The target was a bacterial pseudouridine synthase RsuA/RluA-like domain-containing protein: MKILYEDNHLIAVYKSAGILVQKGSPPAGGEGHDDDTLYWQVKMFIKERDKKPGNVFLGILHRLDRPVSGIILFAKTSKGAARLSEQFRNRTVKKIYHAVVKGKIKPLSGALVHHLQKNEIENKSEVVKEGDLAELCYKTLKSGRKYSLLKIELKTGRFHQIRVQLAVTGYPIVGDAKYGSKEKIDDGSILLSATEITFKTATTGELKTIKMDYPSHWNKKIRD

The starting design was an 83-residue minibinder: DDDDFYALLKWLELLAEKFSKSDNPDVRKMAEKIKAFLAKMKKEGKTPAGRKALVEEFEEEFGPDNTINKTMAEVFPDDFNPV

Predicted complex (target, then binder):
């Protein structure tokens, strides 16, 4: 497990592509084990490391898709959960992603604004005339003959927002077959990673930025 | 300190309100559990030691059960959407 930040109230870890953060909504009367999720792995890691005899509290503050990698923040305490969930709810958390798309997006930097609606049957987002506002800003960092590396700042957090907004603009994320990529990555990933998060700490309210590089193996794609 | 207790209290009041309005009966059942704990906090949270104990009790009781996390994601989808 790769720990990127930790204090008394919070823990941030690297999520690899291919693992869920959390399984779906609770079933009626059942509590299924989440032992193949990042949530459970982090919870058990804290329990073993700190030799906690009882239950370990772990609050989920946000999620990344199974094929998406990057920074994910958990709350180790109820205070952390309360204070950070408020920030996510009020959209005061800054979230940066990197993505590799097929093509060269024009203009090279700008904003994408759409209205989205979740299609529950197909479990994907669609652009609609009247739906939930979705906004992101992007900047092209590198372009090769076939692919471009984008840095993306989210302004909103709608279901599959980055994936659908890039795809409908004509530039699906590499590996993202659900949204029109013709390429499949061997490990089932898509080339989308959460690379920076800025939030206020639960104790003092000071700004904290957790930052990491996009996966280095993407550089081979970007050269093309 | 008492800041932990009042942060938890405010958060649980929000959750109880939002969860109680859900069309999902399992979500409403979680709302009733939260309301019961809120009542306990208000009744027993009169001293600093009592308030600290209640924060610890909440985390112990709700820590092993991923249901509150899953319920949060259902009720506040914009906060928890994978993007």
């Amino acid at each position: 497990m790769k720990i990127l930040y930790e204090d008394n109230h919070l823990i941030a870890v690297y999520k690899s592509a291919g693992i869920l953060v959390q399984k779906g909504s609770p079933p009626a009367g059942g509590e299924g084990h989440d032992d193949d999720t990042l949530y459970w792995q982090v919870k058990m890691f804290i329990k073993e490391r700190d030799k906690k005899p009882g239950n370990v509290f772990l609050g989920i503050l946000h999620r990344l898709d199974r094929p998406v990698s990057g920074i994910i923040l958990f709350a180790k305490t109820s205070k952390g959960a309360a204070r950070l969930s408020e920030q996510f709810r009020n959209r005061t958390v800054k979230k940066i992603y990197h993505a590799v798309v097929k093509g060269k997006i024009k203009p090279l930097s700008g904003a994408l604004v759409h209205h989205l609606q979740k299609n529950e049957i197909e479990n994907k987002s669609e652009v609609v005339k009247e739906g939930d506002l979705a906004e992101l800003c992007y900047k092209t960092l590198k372009s090769g003959r076939k692919y471009s590396l984008l840095k993306i700042e989210l302004k909103t957090g709608r279901f599959h927002q980055i994936r659908v907004q890039l795809a409908v603009t004509g530039y699906p994320i590499v590996g993202d077959a659900k949204y029109g990529s013709k390429e499949k990555i061997d490990d089932g990933s898509i080339l989308l990673s959460a690379t920076e998060i800025t939030f206020k700490t639960a104790t003092t309210g000071e700004l904290k930025t957790i930052k990491m590089d996009y996966p280095s193996h993407w550089n081979k794609k970007i050269r093309d | 300190d008492d800041d932990d207790f009042y942060a938890l209290l405010k958060w649980l009041e929000l959750l109880a309100e939002k969860f109680s309005k859900s069309d999902n009966p399992d979500v409403r059942k979680m709302a009733e559990k939260i309301k019961a704990f809120l009542a306990k906090m208000k009744k027993e949270g009169k001293t600093p030691a009592g308030r600290k104990a209640l924060v610890e009790e909440f985390e112990e009781e709700f820590g092993p059960d991923n249901t509150i996390n899953k319920t949060m994601a259902e009720v506040f989808p914009d906060d928890f959407n994978p993007v």

The site included a basic target helix bearing Lys79, Arg83 and Arg89, exposed loop backbone from Asn55 to Arg63, a loop region around Pro26 and Asp34, and a patch around Arg158 and Ile162. The binder met these with its first, third and fourth helices, a short connecting loop and an extended tail. All structures and changes in binding described here came from calculation, not from measurement. Each candidate was compared with the reference, the best design up to that point.

The first candidate changed aspartate 79 to threonine and phenylalanine 80 to methionine, and predicted binding was improved. In the binder's tail, Thr79 kept the contact with target Arg89 and added Phe88. Met80, like the phenylalanine, lay against target Ile60 and Leu61 and hydrogen-bonded through its backbone to Arg63. A flexible side chain may have fitted that nonpolar surface better, but neither substitution was tested alone. Both entered the reference.

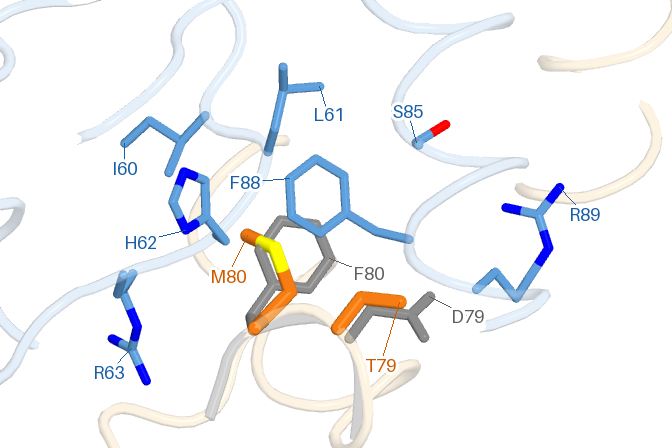
Aspartate 79 to threonine and phenylalanine 80 to methionine, with old side chains gray, new ones orange, and target residues, including Ile60, Leu61, Phe88 and Arg89, blue. Throughout, dashed lines are the polar contacts of just the one model drawn; the text follows the consensus of the predictions, so the two can differ.

Aspartate 3 to leucine was strongly disfavored by the calculation. From the first helix, the aspartate had formed salt bridges with target Lys79 and Arg83, whereas leucine found no lasting contact. The loss of charge pairing was the likely cost.

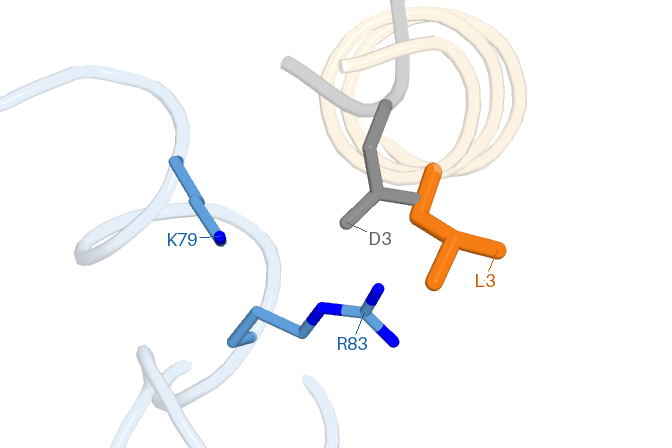
Aspartate 3 to leucine, beside target Lys79 and Arg83.

Lysine 70 to arginine, in the fourth helix, left predicted binding essentially unchanged. Arginine exchanged a salt bridge with target Glu31 for one with Asp34 and added hydrogen bonds to the backbone of Lys23 and Gly24. These extra contacts brought no evident advantage, and lysine stayed.

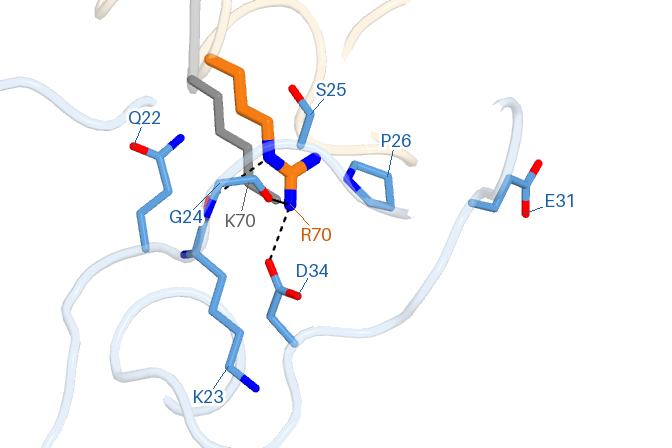
Lysine 70 to arginine, with target Gln22 to Pro26, Glu31 and Asp34.

For threonine 79 to glutamate, the predicted effect was about neutral. Glutamate still rested on target Phe88 and Arg89 and gained a salt bridge to the latter, perhaps offset by the cost of drawing a charge out of water. Threonine was retained, although the position evidently tolerated an acid.

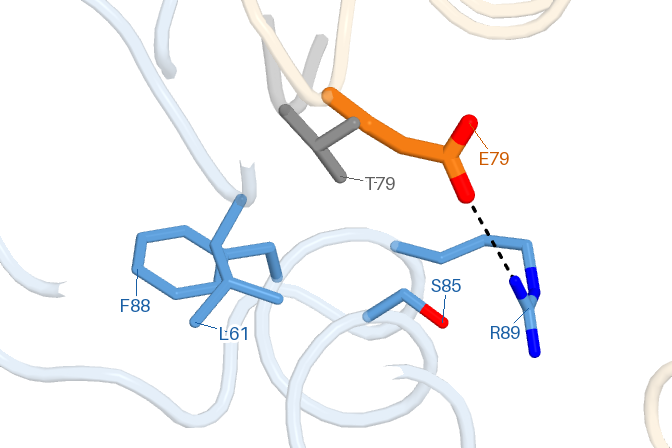
Threonine 79 to glutamate, near target Phe88 and Arg89.

Isoleucine 68 to leucine was favored by the calculation and carried forward. Neither side chain made a persistent target contact from this fourth-helix position. Elsewhere, the backbone of binder Gly63 gained a hydrogen bond to target Asn55, while binder Lys70 left target Gln22. The contacts gave no clear explanation, though leucine's greater preference for helices may have helped.

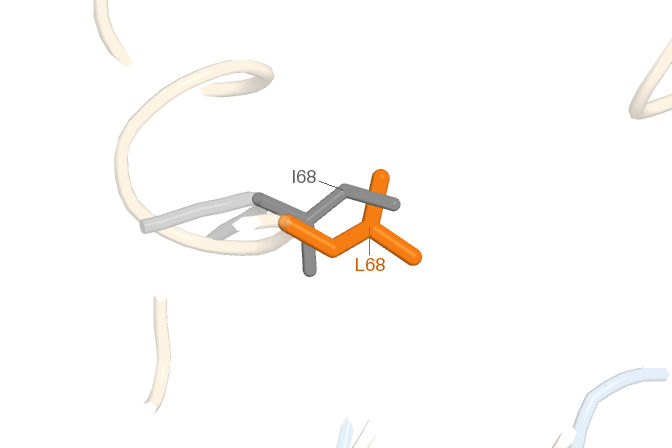
Isoleucine 68 to leucine, with no target residue near enough to show.

With asparagine 66 to tyrosine, predicted binding was reduced. In the binder's connecting loop, asparagine had leaned on target Tyr39, and the new ring also reached Gln22, Pro26 and Asp34. The backbone bond to target Asn55 moved from binder Gly63 to Glu60, suggesting that the added bulk shifted the neighboring helix.

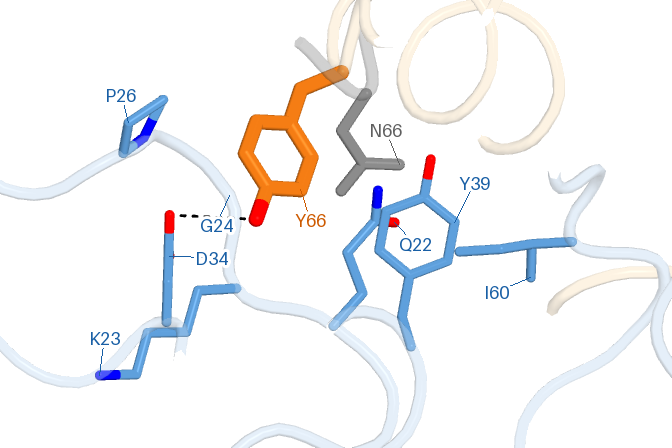
Asparagine 66 to tyrosine, among target Gln22, Pro26, Asp34 and Tyr39.

A candidate combining alanine 7 to glutamine with aspartate 78 to lysine had a strongly negative predicted effect. Gln7, in the first helix, made fuller contact with target Arg83 than alanine had. In the tail, Lys78 replaced a salt bridge to target Arg158 with adjacent positive charges, and binder Asn81 lost its hydrogen bond to target Gly157. Repulsion was a plausible cause, though the substitutions were not separated.

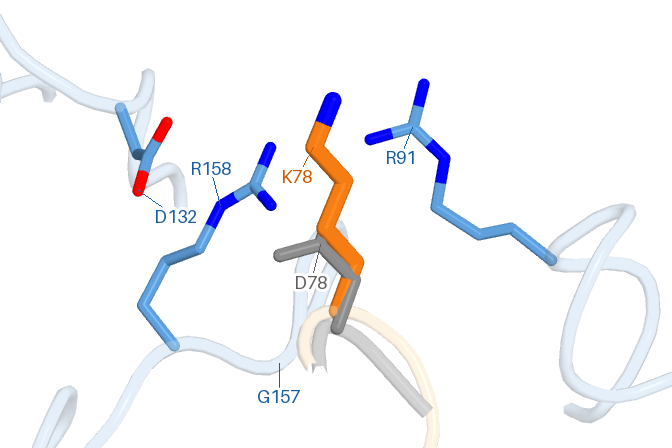
Aspartate 78 to lysine, with target Arg91, Asp132, Gly157 and Arg158.

The calculation disfavored asparagine 66 to phenylalanine. The ring lay against target Gln22 and Lys23 instead of Tyr39, and binder Asn69 lost contact with target Gly59. Taken with the tyrosine result, this pointed to the ring, more than the hydroxyl, as the difficulty.

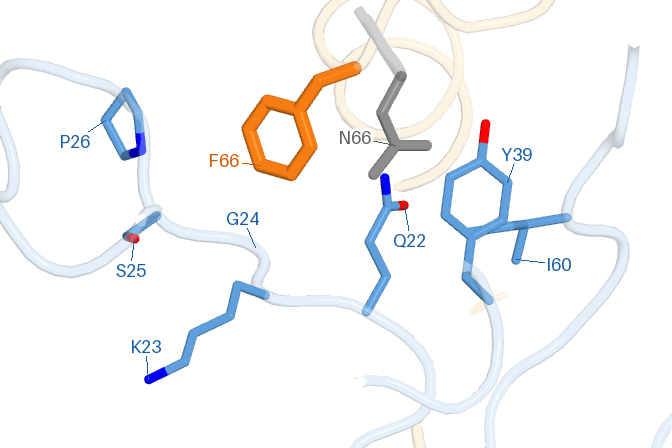
Asparagine 66 to phenylalanine, near target Gln22, Lys23 and Tyr39.

Leucine 14 to phenylalanine, together with valine 55 to leucine, reduced predicted binding. Phe14 in the first helix settled against target Arg89, which leucine had only grazed, while position 55 in the third helix remained at the fringe of target Ser78. These contacts did not account for the decline.

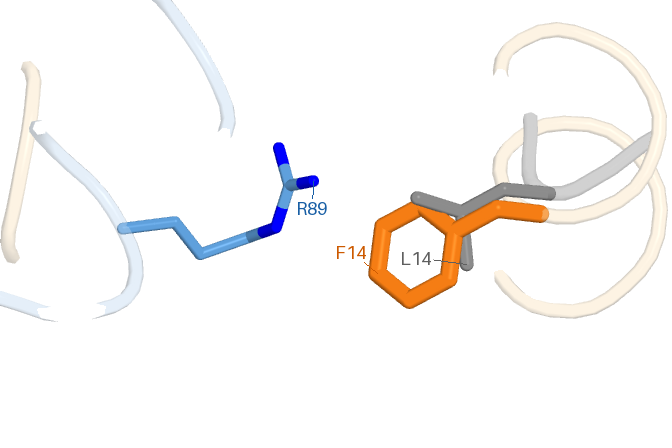
Leucine 14 to phenylalanine, beside target Arg89.

When asparagine 66 to isoleucine was paired with proline 82 to aspartate, predicted binding was greatly reduced. Ile66 touched target Asp34 as well as Tyr39. In the tail, Asp82 gained a salt bridge to target Arg63, but gave up proline's contact with Leu64 and brought a negative charge close to Asp65. That repulsion and the loss of proline's rigidity may have added to any cost of the isoleucine.

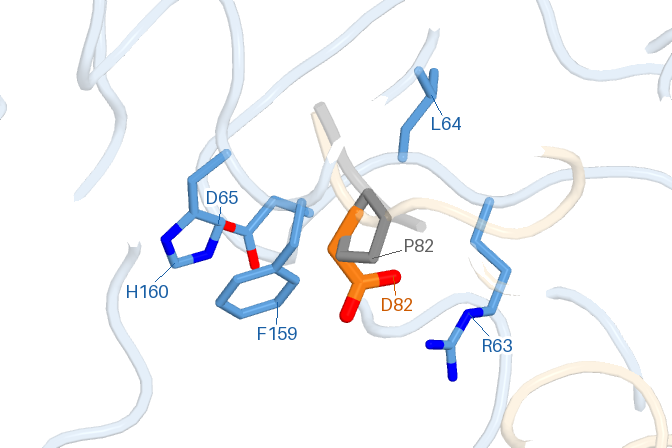
Proline 82 to aspartate, with target Arg63, Leu64, Asp65 and Phe159.

Alanine 7 to arginine with asparagine 69 to leucine was heavily disfavored. The binder could not be placed reliably, so no new contacts could be read. In the reference, Asn69 had hydrogen-bonded to the backbone of target Leu58 and Ile60, which a leucine side chain cannot do. Ala7 had sat near target Lys79 and Arg83, where arginine might be repelled. Either change could have been responsible.

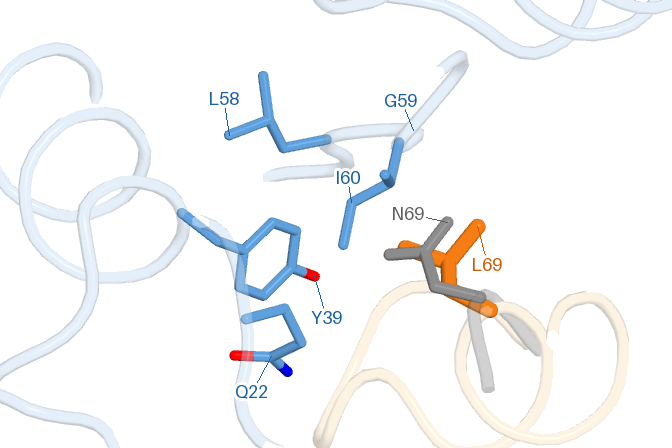
Asparagine 69 to leucine, with target Leu58, Gly59 and Ile60.

For asparagine 66 to tryptophan and methionine 80 to tryptophan together, the predicted effect was large and negative. Trp66 left target Tyr39 for the loop from Lys23 to Pro27. Trp80 still touched target Ile60 but lost Leu61 and the hydrogen bond to Arg63. One or both rings were probably too large for their sites.

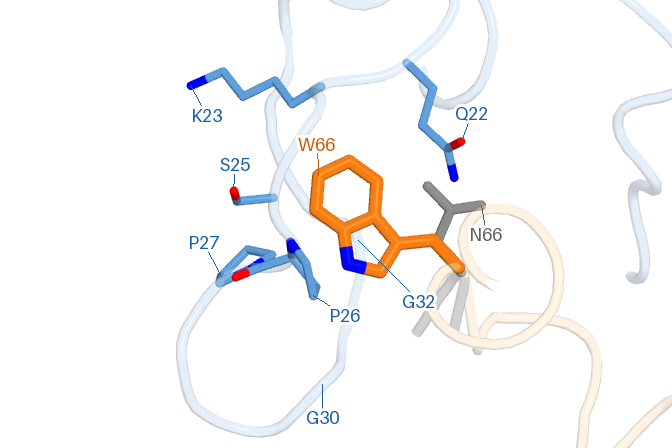
Asparagine 66 to tryptophan, beside target Lys23, Ser25, Pro26 and Pro27.

Glutamate 60 to leucine made no appreciable difference to predicted binding and was not kept. Both residues only brushed target Asn55 from the third helix, consistent with a side chain that contributed little in this reference.

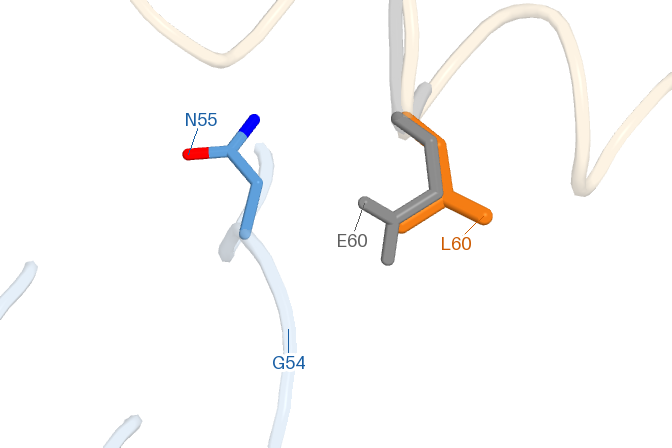
Glutamate 60 to leucine, near target Gly54 and Asn55.

Changing glutamate 59 to serine and glutamate 60 to threonine had a negative predicted effect. Glu59 had lain against target Phe57, Thr77 and Ser78, hydrogen-bonding to both the backbone and side chain of Ser78. The shorter serine lost these interactions, while Thr60 remained peripheral. Since position 60 had tolerated leucine, the loss of Glu59 was the likelier cause.

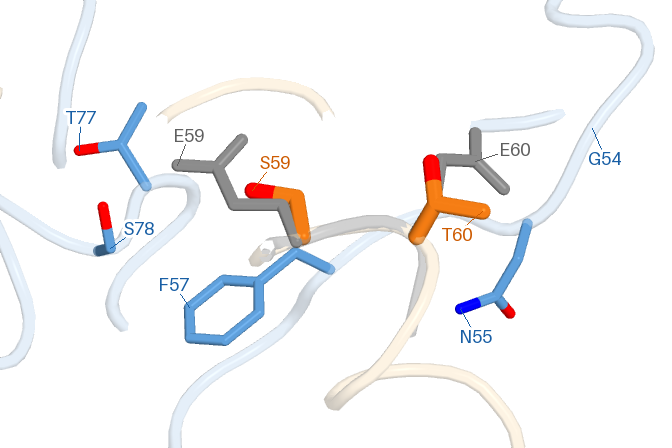
Glutamate 59 to serine and glutamate 60 to threonine, with target Asn55, Phe57, Thr77 and Ser78.

Proline 64 to lysine improved predicted binding and joined the reference. Lysine touched target Asn55 as proline had, but hydrogen bonding to that residue passed from binder Glu59 and Gly63 to Glu60. No new salt bridge appeared, so the benefit may have come from letting the end of the third helix settle differently.

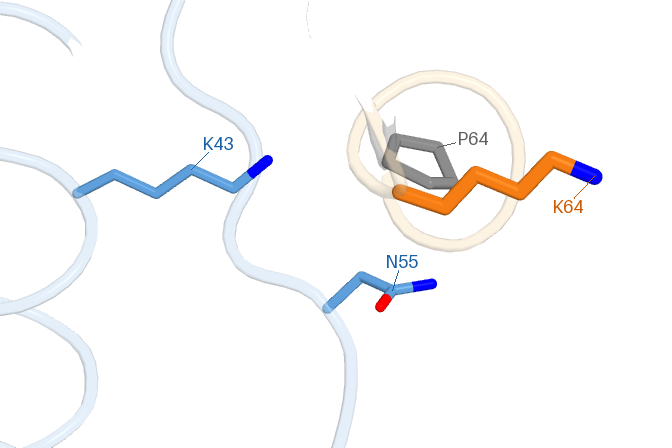
Proline 64 to lysine, near target Lys43 and Asn55.

Leucine 8 to arginine, combined with lysine 70 to isoleucine, was disfavored by the calculation. Arg8 turned a glancing contact with target Ser78 into a hydrogen bond and reached Lys79, but binder Asp3 lost its salt bridges. Ile70 touched only target Gly24, giving up lysine's bridge to Asp34 and its contacts from Ser25 to Pro27. Lost charge pairing in either region could explain the result.

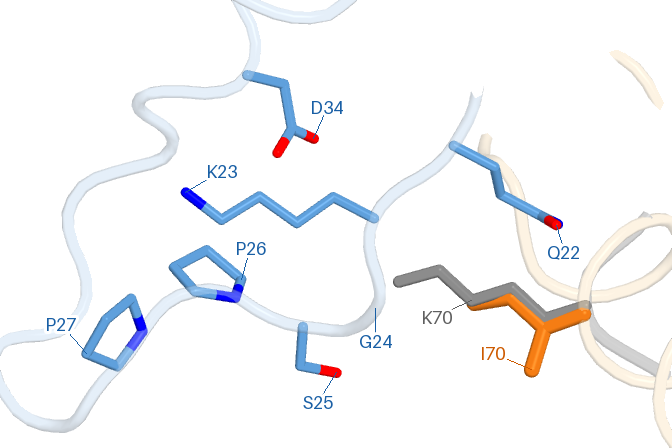
Lysine 70 to isoleucine, with target Gln22 to Pro27 and Asp34.

After the substitution of valine 55 to aspartate, predicted binding was reduced. Both residues scarcely reached target Ser78, yet binder Asp3 lost its salt bridges and binder Trp11 its hydrogen bond to target Ser85. The new charge may have acted indirectly, by disturbing the seating of the first helix.

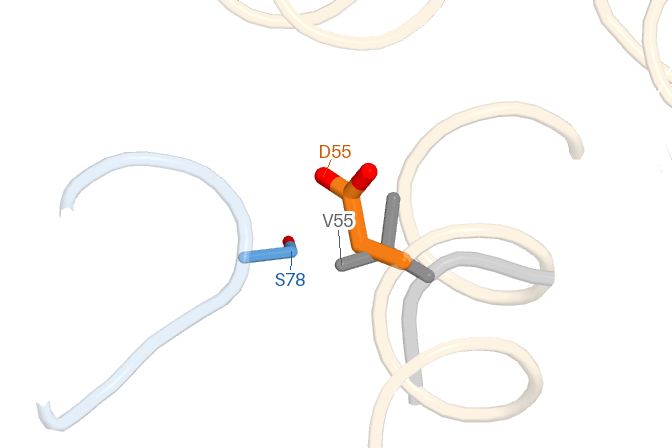
Valine 55 to aspartate, beside target Ser78.

The best design carried Lys64, Leu68, Thr79 and Met80, with a confidently modelled interface and predicted binding much improved over the start: DDDDFYALLKWLELLAEKFSKSDNPDVRKMAEKIKAFLAKMKKEGKTPAGRKALVEEFEEEFGKDNTLNKTMAEVFPDTMNPV

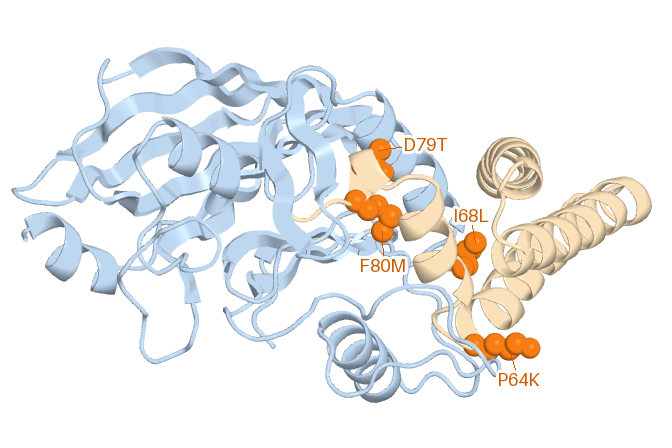
The final complex, with the target pale blue, the binder pale orange and the side chains that differ from the start as orange spheres.

The predictions favored a binder that answered the target's charges, with Asp3 facing target Lys79 and Arg83 and, on the less direct evidence of paired substitutions, Asp78 facing target Arg158 and lysine or arginine at position 70 near target Asp34. Paired substitutions also supported keeping the hydrogen-bonding side chains of Glu59, at target Ser78, and Asn69, at the backbone of target Leu58 and Ile60. The preferred tail combined Thr79 with the moderately sized nonpolar residues Met80 and Pro82, while Trp11 and Val83 supplied further packing that was never varied. Lys64 and Leu68 appeared to help through the binder's own shape. The calculation argued against aromatic rings in place of Asn66, an acid at position 55, and candidates that set like charges beside target Arg158 or Asp65. Additional contacts alone were no assurance of better predicted binding.